Antibody variants against a Streptomyces cupin domain-containing protein

The target is a cupin domain-containing protein from Streptomyces: MRVNTPGEADVFTTATGAMTSLATPSRGTSEVSAWTVHMPAHSRGPLHSVDREQVWLPLSGTLTIEVDGEDRSVAPGQAAILPAGEPRQIRTGEEAAEVVVCMANHCLATVTATGEVRQVPWTE

The starting antibody Fv, with VH and VL each numbered sequentially, is: VH: QVQLVQSGAEVKKPGASVKVSCKAFGYTFTDYFMHWVRQAPGQGLEWVGWIIITIGETNYAQKFQGRVTMTRDTSISTAYMELSRLRSDDTAVYYCARGPDPHFSPNDIEYWGQGTMVTVSS VL: DIQMTQSPSSVSASVGDRVTIACRASQSIRKFLNWYQQRPGKAPQLLIYAASRLQSGVPSRFSGSGSGTDFTLTINSLQPEDFATYYCQQQLSDYVTFGGGTKLEIK

Predicted starting complex, target first:
């Protein structure tokens, strides 16, 4: 059994928020990854897809997730199941959000606007 | 095409400040981070810090904490780096630089400005 | 901070030679490593990203390999334009660090 405590090297700052790696392959997992996402109020993430299914569980704040041009709210106590390969955009409104995200180990993200495929550092 | 155009060379005395500008072309300026990297004559590359253009949040290398300020003016697509209390070992070429993607690899650097020589002579 | 150590600091070689440059990280950076080329008087240019992927427009004589802590840049059949300084850079940490550089000089 392993308990991971994140330090500064486990925090990844992006244009739309900060991710904190908790349980990932480089931190000892063999099957499942989990990290947290902090999104400030009035934030808009990129339109993108991931080649793994993800579960997004807000701990505080409400997310709006756009899929196929349709918005859906995800609030604390709910979970969003985001299928592999399905483009999505995640946004916040008046409140910042704190979210737990889970998926199977190892992924690649595709930025929909450019088709570019990227490694996702906080998941490894 | 992405292009970063920097202000001209500066000559300063020790104790002064310098402010270098970097005007962005060919992309949506507010979507990206801007990095600053310097290189003293005959020396290697040294990262100074970054700024998140949309919100103005900054992250500076420890060495520059307290002496560097990074700002931007989104109305003219221009980033700035100001370095204060200059000393002779701040003599360097200062580059602005942008990565390919602000969401998945913000610390990846792909596009560089032409550089601005700052000479601090005593 | 993640420290990046390059070796050698300089190398002399002739046109047509094969050159290998090493870069070592103080902790695992998996494949989050870039290589840059800097010709005298010019800004650096990205050659290789993600340890082994060639940037668009970079000749196939350049290659990168490695993961974890140990990385290599290889230049096959050196050309006159390849005489430059080469830097590695880790892109994993929010505190970006570069290797000290390897100067490639004509023999």
């Amino acid at each position: 059994m392993r308990v991971n405590t994140p330090g500064e090297a486990d925090v990844f700052t992006t244009a739309t928020g900060a991710m904190t790696s908790l349980a990932t392959p480089s931190r000892g997992t063999s099957e499942v990854s989990a990290w947290t996402v902090h999104m400030p109020a009035h934030s808009r993430g990129p339109l993108h897809s991931v080649d793994r299914e993800q579960v997004w569980l807000p701990l505080s704040g409400t997310l709006t997730i756009e899929v196929d041009g349709e918005d859906r709210s995800v609030a604390p106590g709910q979970a969003a199941i985001l299928p592999a390969g399905e483009p999505r955009q995640i946004r916040t409104g008046e409140e910042a959000a704190e979210v737990v995200v889970c998926m199977a180990n190892h992924c690649l993200a595709t930025v929909t606007a450019t088709g570019e495929v990227r490694q996702v550092p906080w998941t490894e | 095409q992405v292009q970063l155009v920097q202000s001209g060379a500066e000559v300063k005395k020790p104790g002064a400040s310098v402010k270098v500008s970097c005007k962005a072309f060919g992309y949506t300026f507010t979507d990206y981070f801007m990095h600053w990297v310097r290189q003293a004559p005959g020396q290697g590359l040294e990262w100074v810090g970054w700024i998140i253009i949309t919100i103005g949040e900054t992250n500076y290398a420890q060495k520059f904490q307290g002496r560097v300020t990074m700002t931007r003016d989104t109305s003219i697509s221009t980033a700035y780096m100001e370095l204060s209390r200059l000393r002779s070992d701040d003599t360097a070429v200062y580059y602005c630089a942008r990565g390919p993607d602000p969401h998945f690899s913000p610390n990846d650097i792909e596009y560089w400005g032409q550089g601005t020589m700052v000479t601090v002579s005593s | 901070d993640i420290q990046m150590t390059q070796s050698p600091s300089s190398v002399s070689a002739s046109v047509g030679d094969r050159v290998t440059i090493a870069c070592r990280a103080s902790q695992s950076i998996r494949k989050f490593l870039n290589w840059y080329q800097q010709r005298p008087g010019k800004a650096p240019q990205l050659l290789i990203y993600a340890a082994s992927r060639l940037q668009s427009g970079v000749p196939s004589r350049f290659s990168g390999s490695g993961s974890g802590t140990d990385f290599t840049l290889t230049i096959n059949s050196l050309q006159p334009e390849d005489f430059a300084t080469y830097y590695c850079q880790q892109q994993l940490s929010d505190y970006v660090t570069f290797g000290g550089g390897t100067k490639l000089e004509i023999k």

All structures and changes in binding come from computer evaluation of predicted interfaces, not from measurement.

1. The first mutant pairs VH P100S with VH N107R, and it scores above the start. Both sit in CDR-H3. Serine only grazes target R118, where proline rested, while the longer arginine just reaches target F12 and T13. VH H103 also gains a hydrogen bond to target T16. Neither edit can take sole credit, and both carry forward.

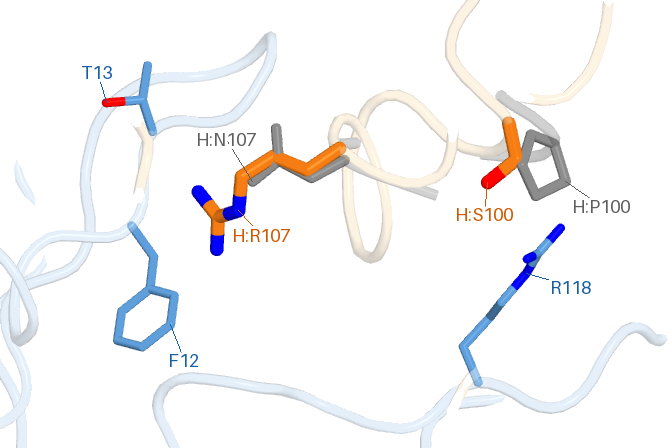
VH P100S and N107R near target F12, T13 and R118, with old side chains gray, new ones orange and target residues blue. The close-ups each come from a single predicted structure, whose polar contacts are dashed; a bond that most other predictions lack is treated as absent in the text.

2. With VH D31S and VH S105V, the modelled interface deteriorates relative to the running best. Position 31 loses its light touch on target A15, and valine, like serine, only skims target R118. VL D94 gains a hydrogen bond to the target T13 backbone, but VH H103 loses its bond to target T16. Neither edit stays.

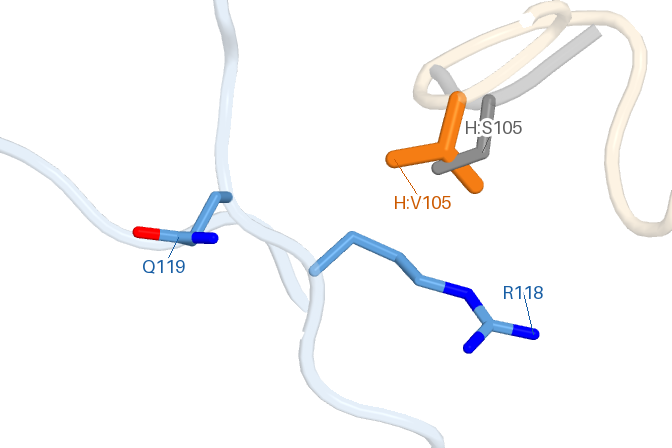
VH S105V beside target R118 and Q119.

3. VH I55S is predicted to be harmless, scoring about level with the running best. Neither residue at this CDR-H2 position keeps contact with the target, which probably explains the indifference. Isoleucine remains.

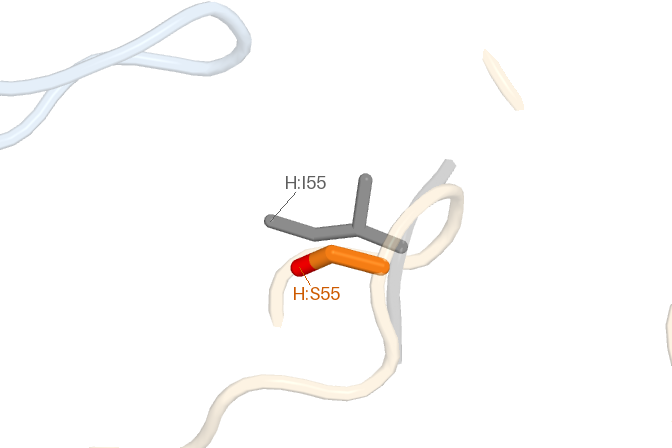
VH I55S, with no target residue close enough to draw.

4. VH D101W scores far below the running best. Aspartate only brushes target V111 and R118, whereas tryptophan presses against both, plus A109 and E116. But the antibody shifts: VH P102 loses its backbone hydrogen bond with target A15, and VH F104 leaves target H48. The bulky ring seems to make its contacts at its neighbours' expense.

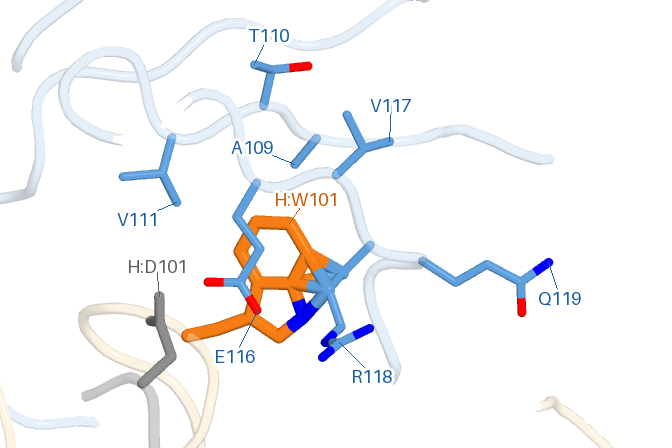
VH D101W among target A109, V111, E116 and R118.

5. For VH F104I with VL R30D, the predicted effect is negative. Phenylalanine nestles among target P46, H48, A109, V111, R118, V120 and W122, a largely nonpolar patch suited to a ring. Isoleucine keeps only A109 and R118. In CDR-L1, aspartate gives up arginine's hydrogen bond to target S26 and brings a like charge near target E124. Either edit could account for the decline.

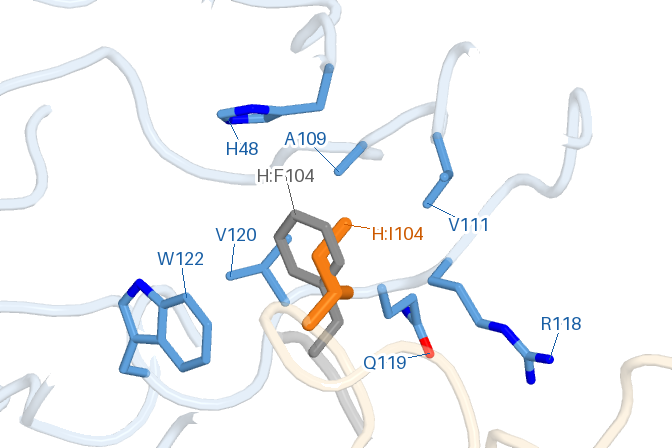
VH F104I with target H48, A109, V111, R118, V120 and W122.

6. VL Q91A is predicted to be helpful and joins the running best. Neither residue at this CDR-L3 position holds a target contact. Elsewhere, VH R107 gains a hydrogen bond to the target T13 backbone, while VH H103 loses its bond to target T16. The benefit looks indirect, perhaps because alanine leaves the neighbouring loop room to settle.

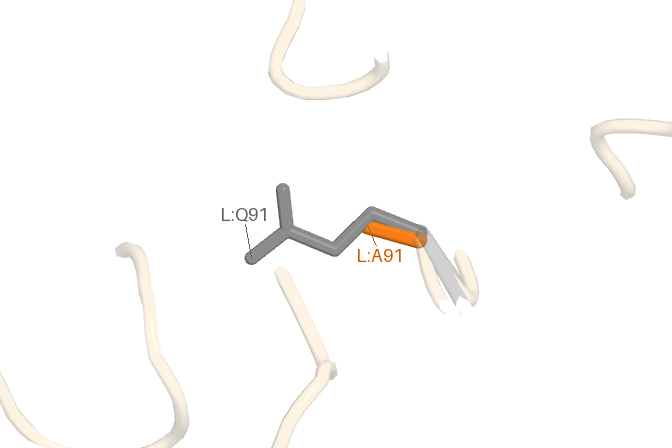
VL Q91A, with no target residue within drawing range.

7. The mutant carrying VH H103Y and VH R107N scores below the running best. Histidine leans on target P46, and tyrosine extends that to A15, T16 and G45. Returning to asparagine, however, removes the bond to the target T13 backbone. That loss may outweigh the wider packing, or tyrosine may itself fit poorly.

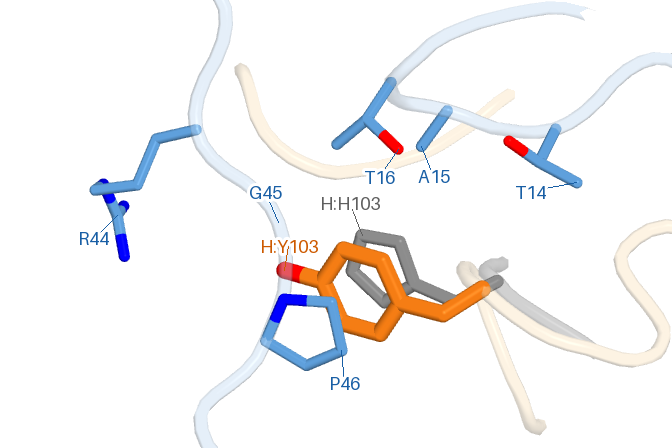
VH H103Y beside target A15, T16, G45 and P46.

8. VH S100W with VL D94F is predicted to be very harmful. Tryptophan trades serine's hydrogen bond to target R118 for one to target E116, and lies against both. Phenylalanine has no polar group to keep aspartate's bond to target T13. VH F33 and W50 also come away from that threonine, and VH S105 loses its bond to target R118, so the damage appears to involve both sites.

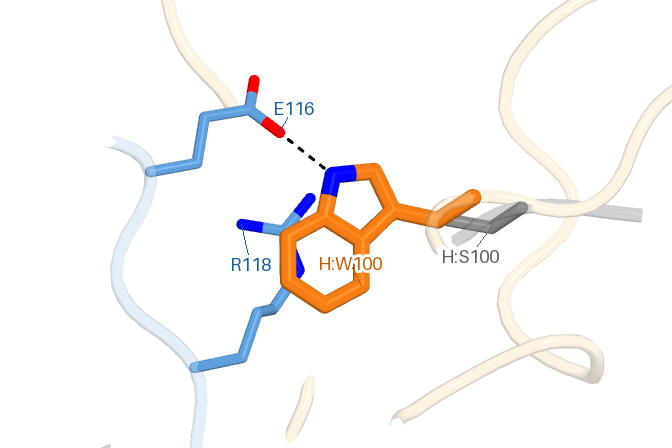
VH S100W next to target E116 and R118.

9. At the same positions, VH S100Q and VL D94Y have a negative predicted effect. Glutamine merely grazes target R118, and tyrosine rests on target E8 instead of bonding to T13. The hydrogen bonds from VH S105 and R107 go too, again suggesting a looser hold on target R118 and T13.

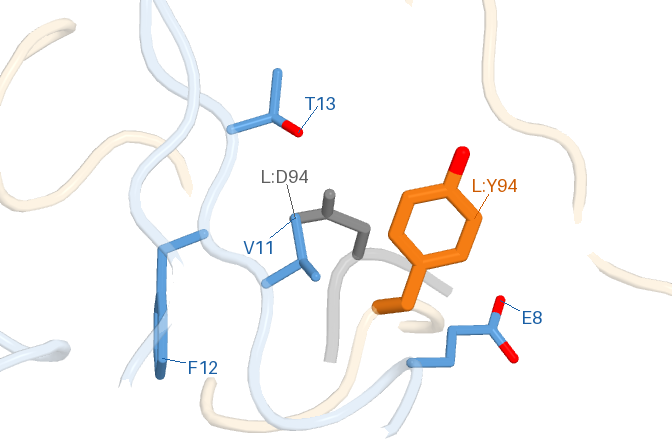
VL D94Y with target E8, V11, F12 and T13.

10. With VL D94G alone, the modelled interface deteriorates. Glycine has no side chain to bond with target T13, and the bonds from VH S100 to target R118 and from VH R107 to target T13 also disappear. Since no bulk is added, the aspartate itself seems to matter.

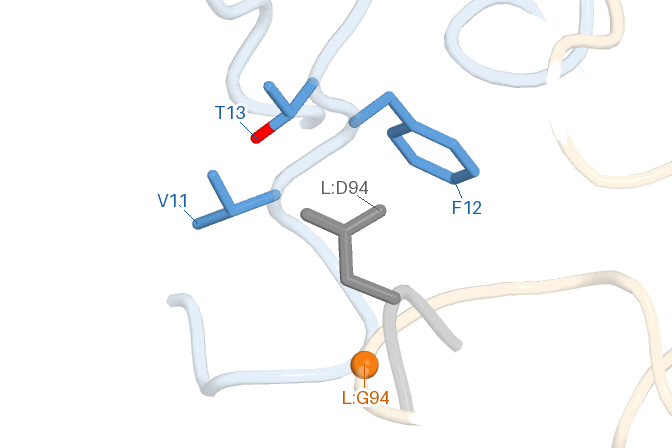
VL D94G facing target V11, F12 and T13.

11. Combining VH H103Y and VH F104I is predicted to be harmful. Tyrosine again spreads over target A15, T16, G45 and P46, while isoleucine makes only glancing contacts around the patch that phenylalanine occupied. Losing that ring is a plausible cause, though neither edit is tested alone.

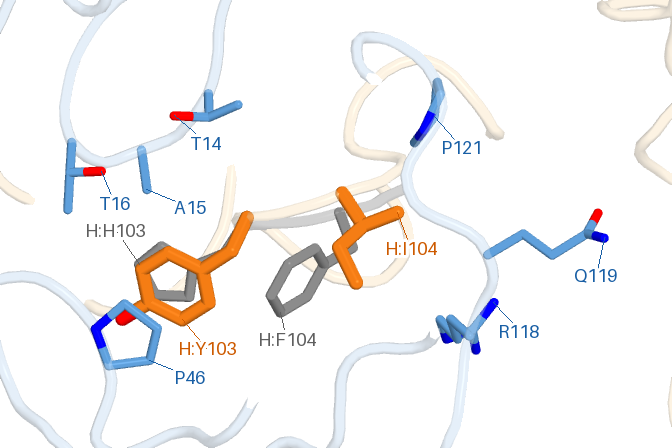
VH H103Y and F104I near target A15, T16, P46 and R118.

12. With VL R30F, the modelled interface improves, and the edit is kept. Arginine hydrogen-bonds to target S26 and the E124 backbone, but sits near the positive target R27. Phenylalanine retains the packing against S26 and E124 without the charge, so relief from repulsion may outweigh the lost bonds. VH D108 also gains a salt bridge with target R118, and VL R53 a hydrogen bond to the target V117 backbone.

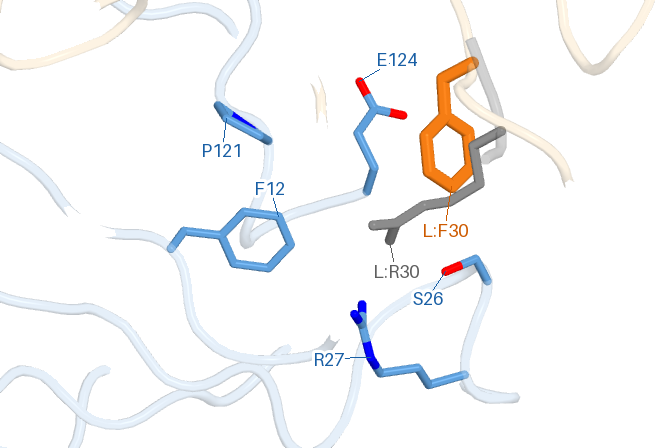
VL R30F among target S26, R27, P121 and E124.

13. For VH D101E with VH P102T, the predicted effect is strongly negative. Glutamate, like aspartate, makes only faint contacts. Threonine loses proline's backbone hydrogen bond with target A15, and VH F33 lifts off target T13, T14 and A15. Proline's rigidity may hold CDR-H3 in shape for that bond, although the edit at 101 could also disturb it.

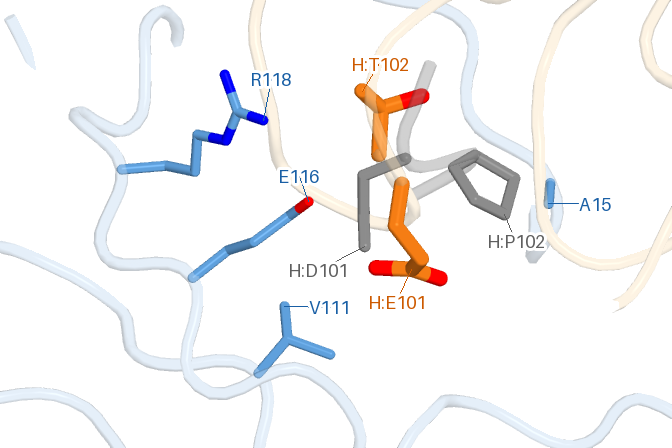
VH D101E and P102T with target A15, V111, E116 and R118.

14. The mutant with VL Y49F and VL Y95W scores about the same as the running best. Either ring at framework position 49 just brushes target R118. At 95, tryptophan gives up tyrosine's hydrogen bond and close packing with target E8, which suggests that contact contributes little. Both tyrosines remain.

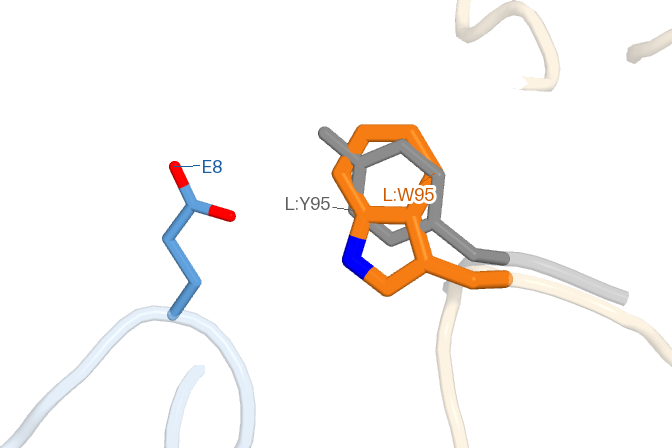
VL Y95W beside target E8.

15. VL D94K scores far below the running best. Aspartate hydrogen-bonds to both the backbone and side chain of target T13, whereas lysine forms a salt bridge with target E8. VH F33, W50 and R107 all lose their hold on target T13 as well. The new charge pair appears to be a poor exchange for that cluster.

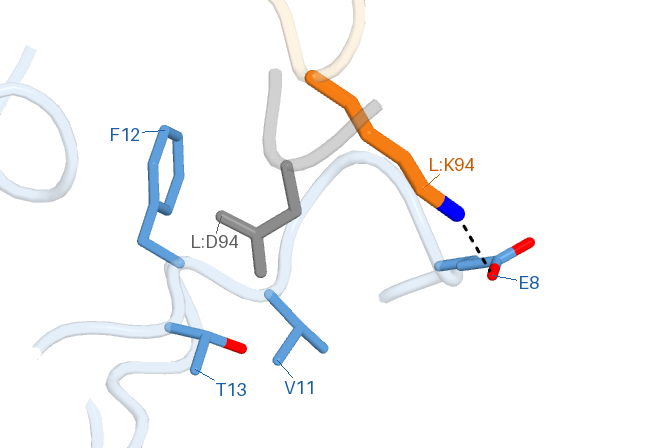
VL D94K near target E8, V11, F12 and T13.

16. VL K31S has a positive predicted effect and is kept. Both side chains make only light contact with target Q119, so local contacts do not explain it. Elsewhere, VL Y49 gains a hydrogen bond and VL R53 a salt bridge to target E116. These may outweigh the packing that VH F104 loses with target V120 and W122, and VL F32 with target E124.

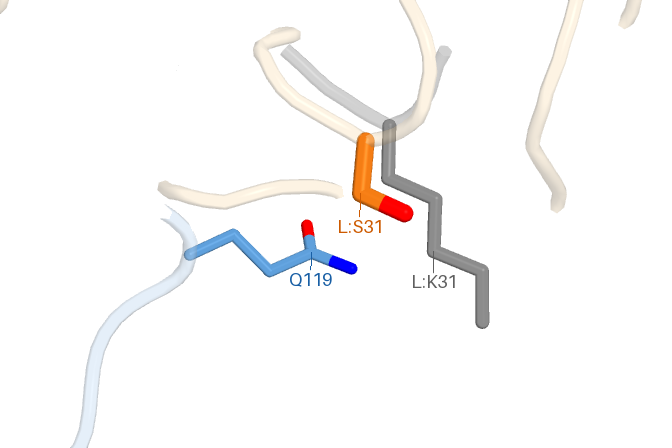
VL K31S next to target Q119.

The best design overall is mutant 16, which carries VH P100S and N107R with VL R30F, K31S and Q91A, and scores far above the start with a confidently predicted interface: VH: QVQLVQSGAEVKKPGASVKVSCKAFGYTFTDYFMHWVRQAPGQGLEWVGWIIITIGETNYAQKFQGRVTMTRDTSISTAYMELSRLRSDDTAVYYCARGSDPHFSPRDIEYWGQGTMVTVSS VL: DIQMTQSPSSVSASVGDRVTIACRASQSIFSFLNWYQQRPGKAPQLLIYAASRLQSGVPSRFSGSGSGTDFTLTINSLQPEDFATYYCQQALSDYVTFGGGTKLEIK

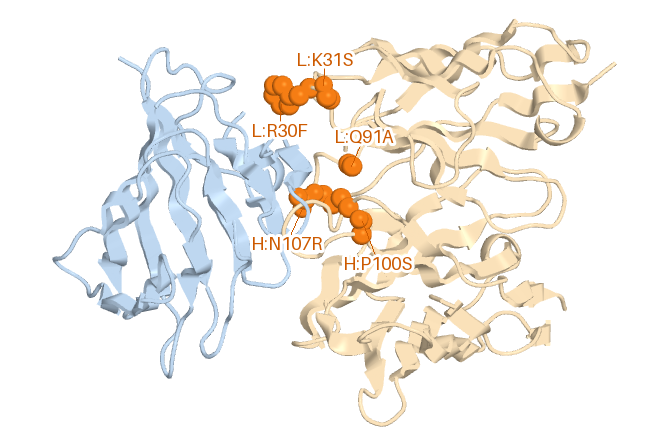
The final complex, with the target pale blue, the antibody pale orange and side chains that differ from the start as orange spheres.

The predictions favor a binder that holds the target stretch from F12 to A15. VL 94 is best as aspartate, a short hydrogen-bond acceptor for target T13; every mutant with glycine, lysine or an aromatic there scores lower. The rings of VH F33 and W50 cover the same threonine, the long arginine at VH 107 reaches its backbone, and proline at VH 102 pairs backbone to backbone with target A15.

They also favor phenylalanine at VH 104, against target P46, H48, V111 and R118, with histidine at VH 103 and small serines at VH 100 and 105, though this evidence comes from paired edits. Single edits support an uncharged ring at VL 30, against target S26 and E124, and small residues at VL 31 and 91. VL Y49 and R53 supply polar partners for target E116.

The changes to avoid, by these predictions, are bulk at VH 101, anything that loosens the hold on target T13 or A15, and probably either charge at VL 30, which lies near both target R27 and E124. Added contacts tend not to help when they displace these anchors.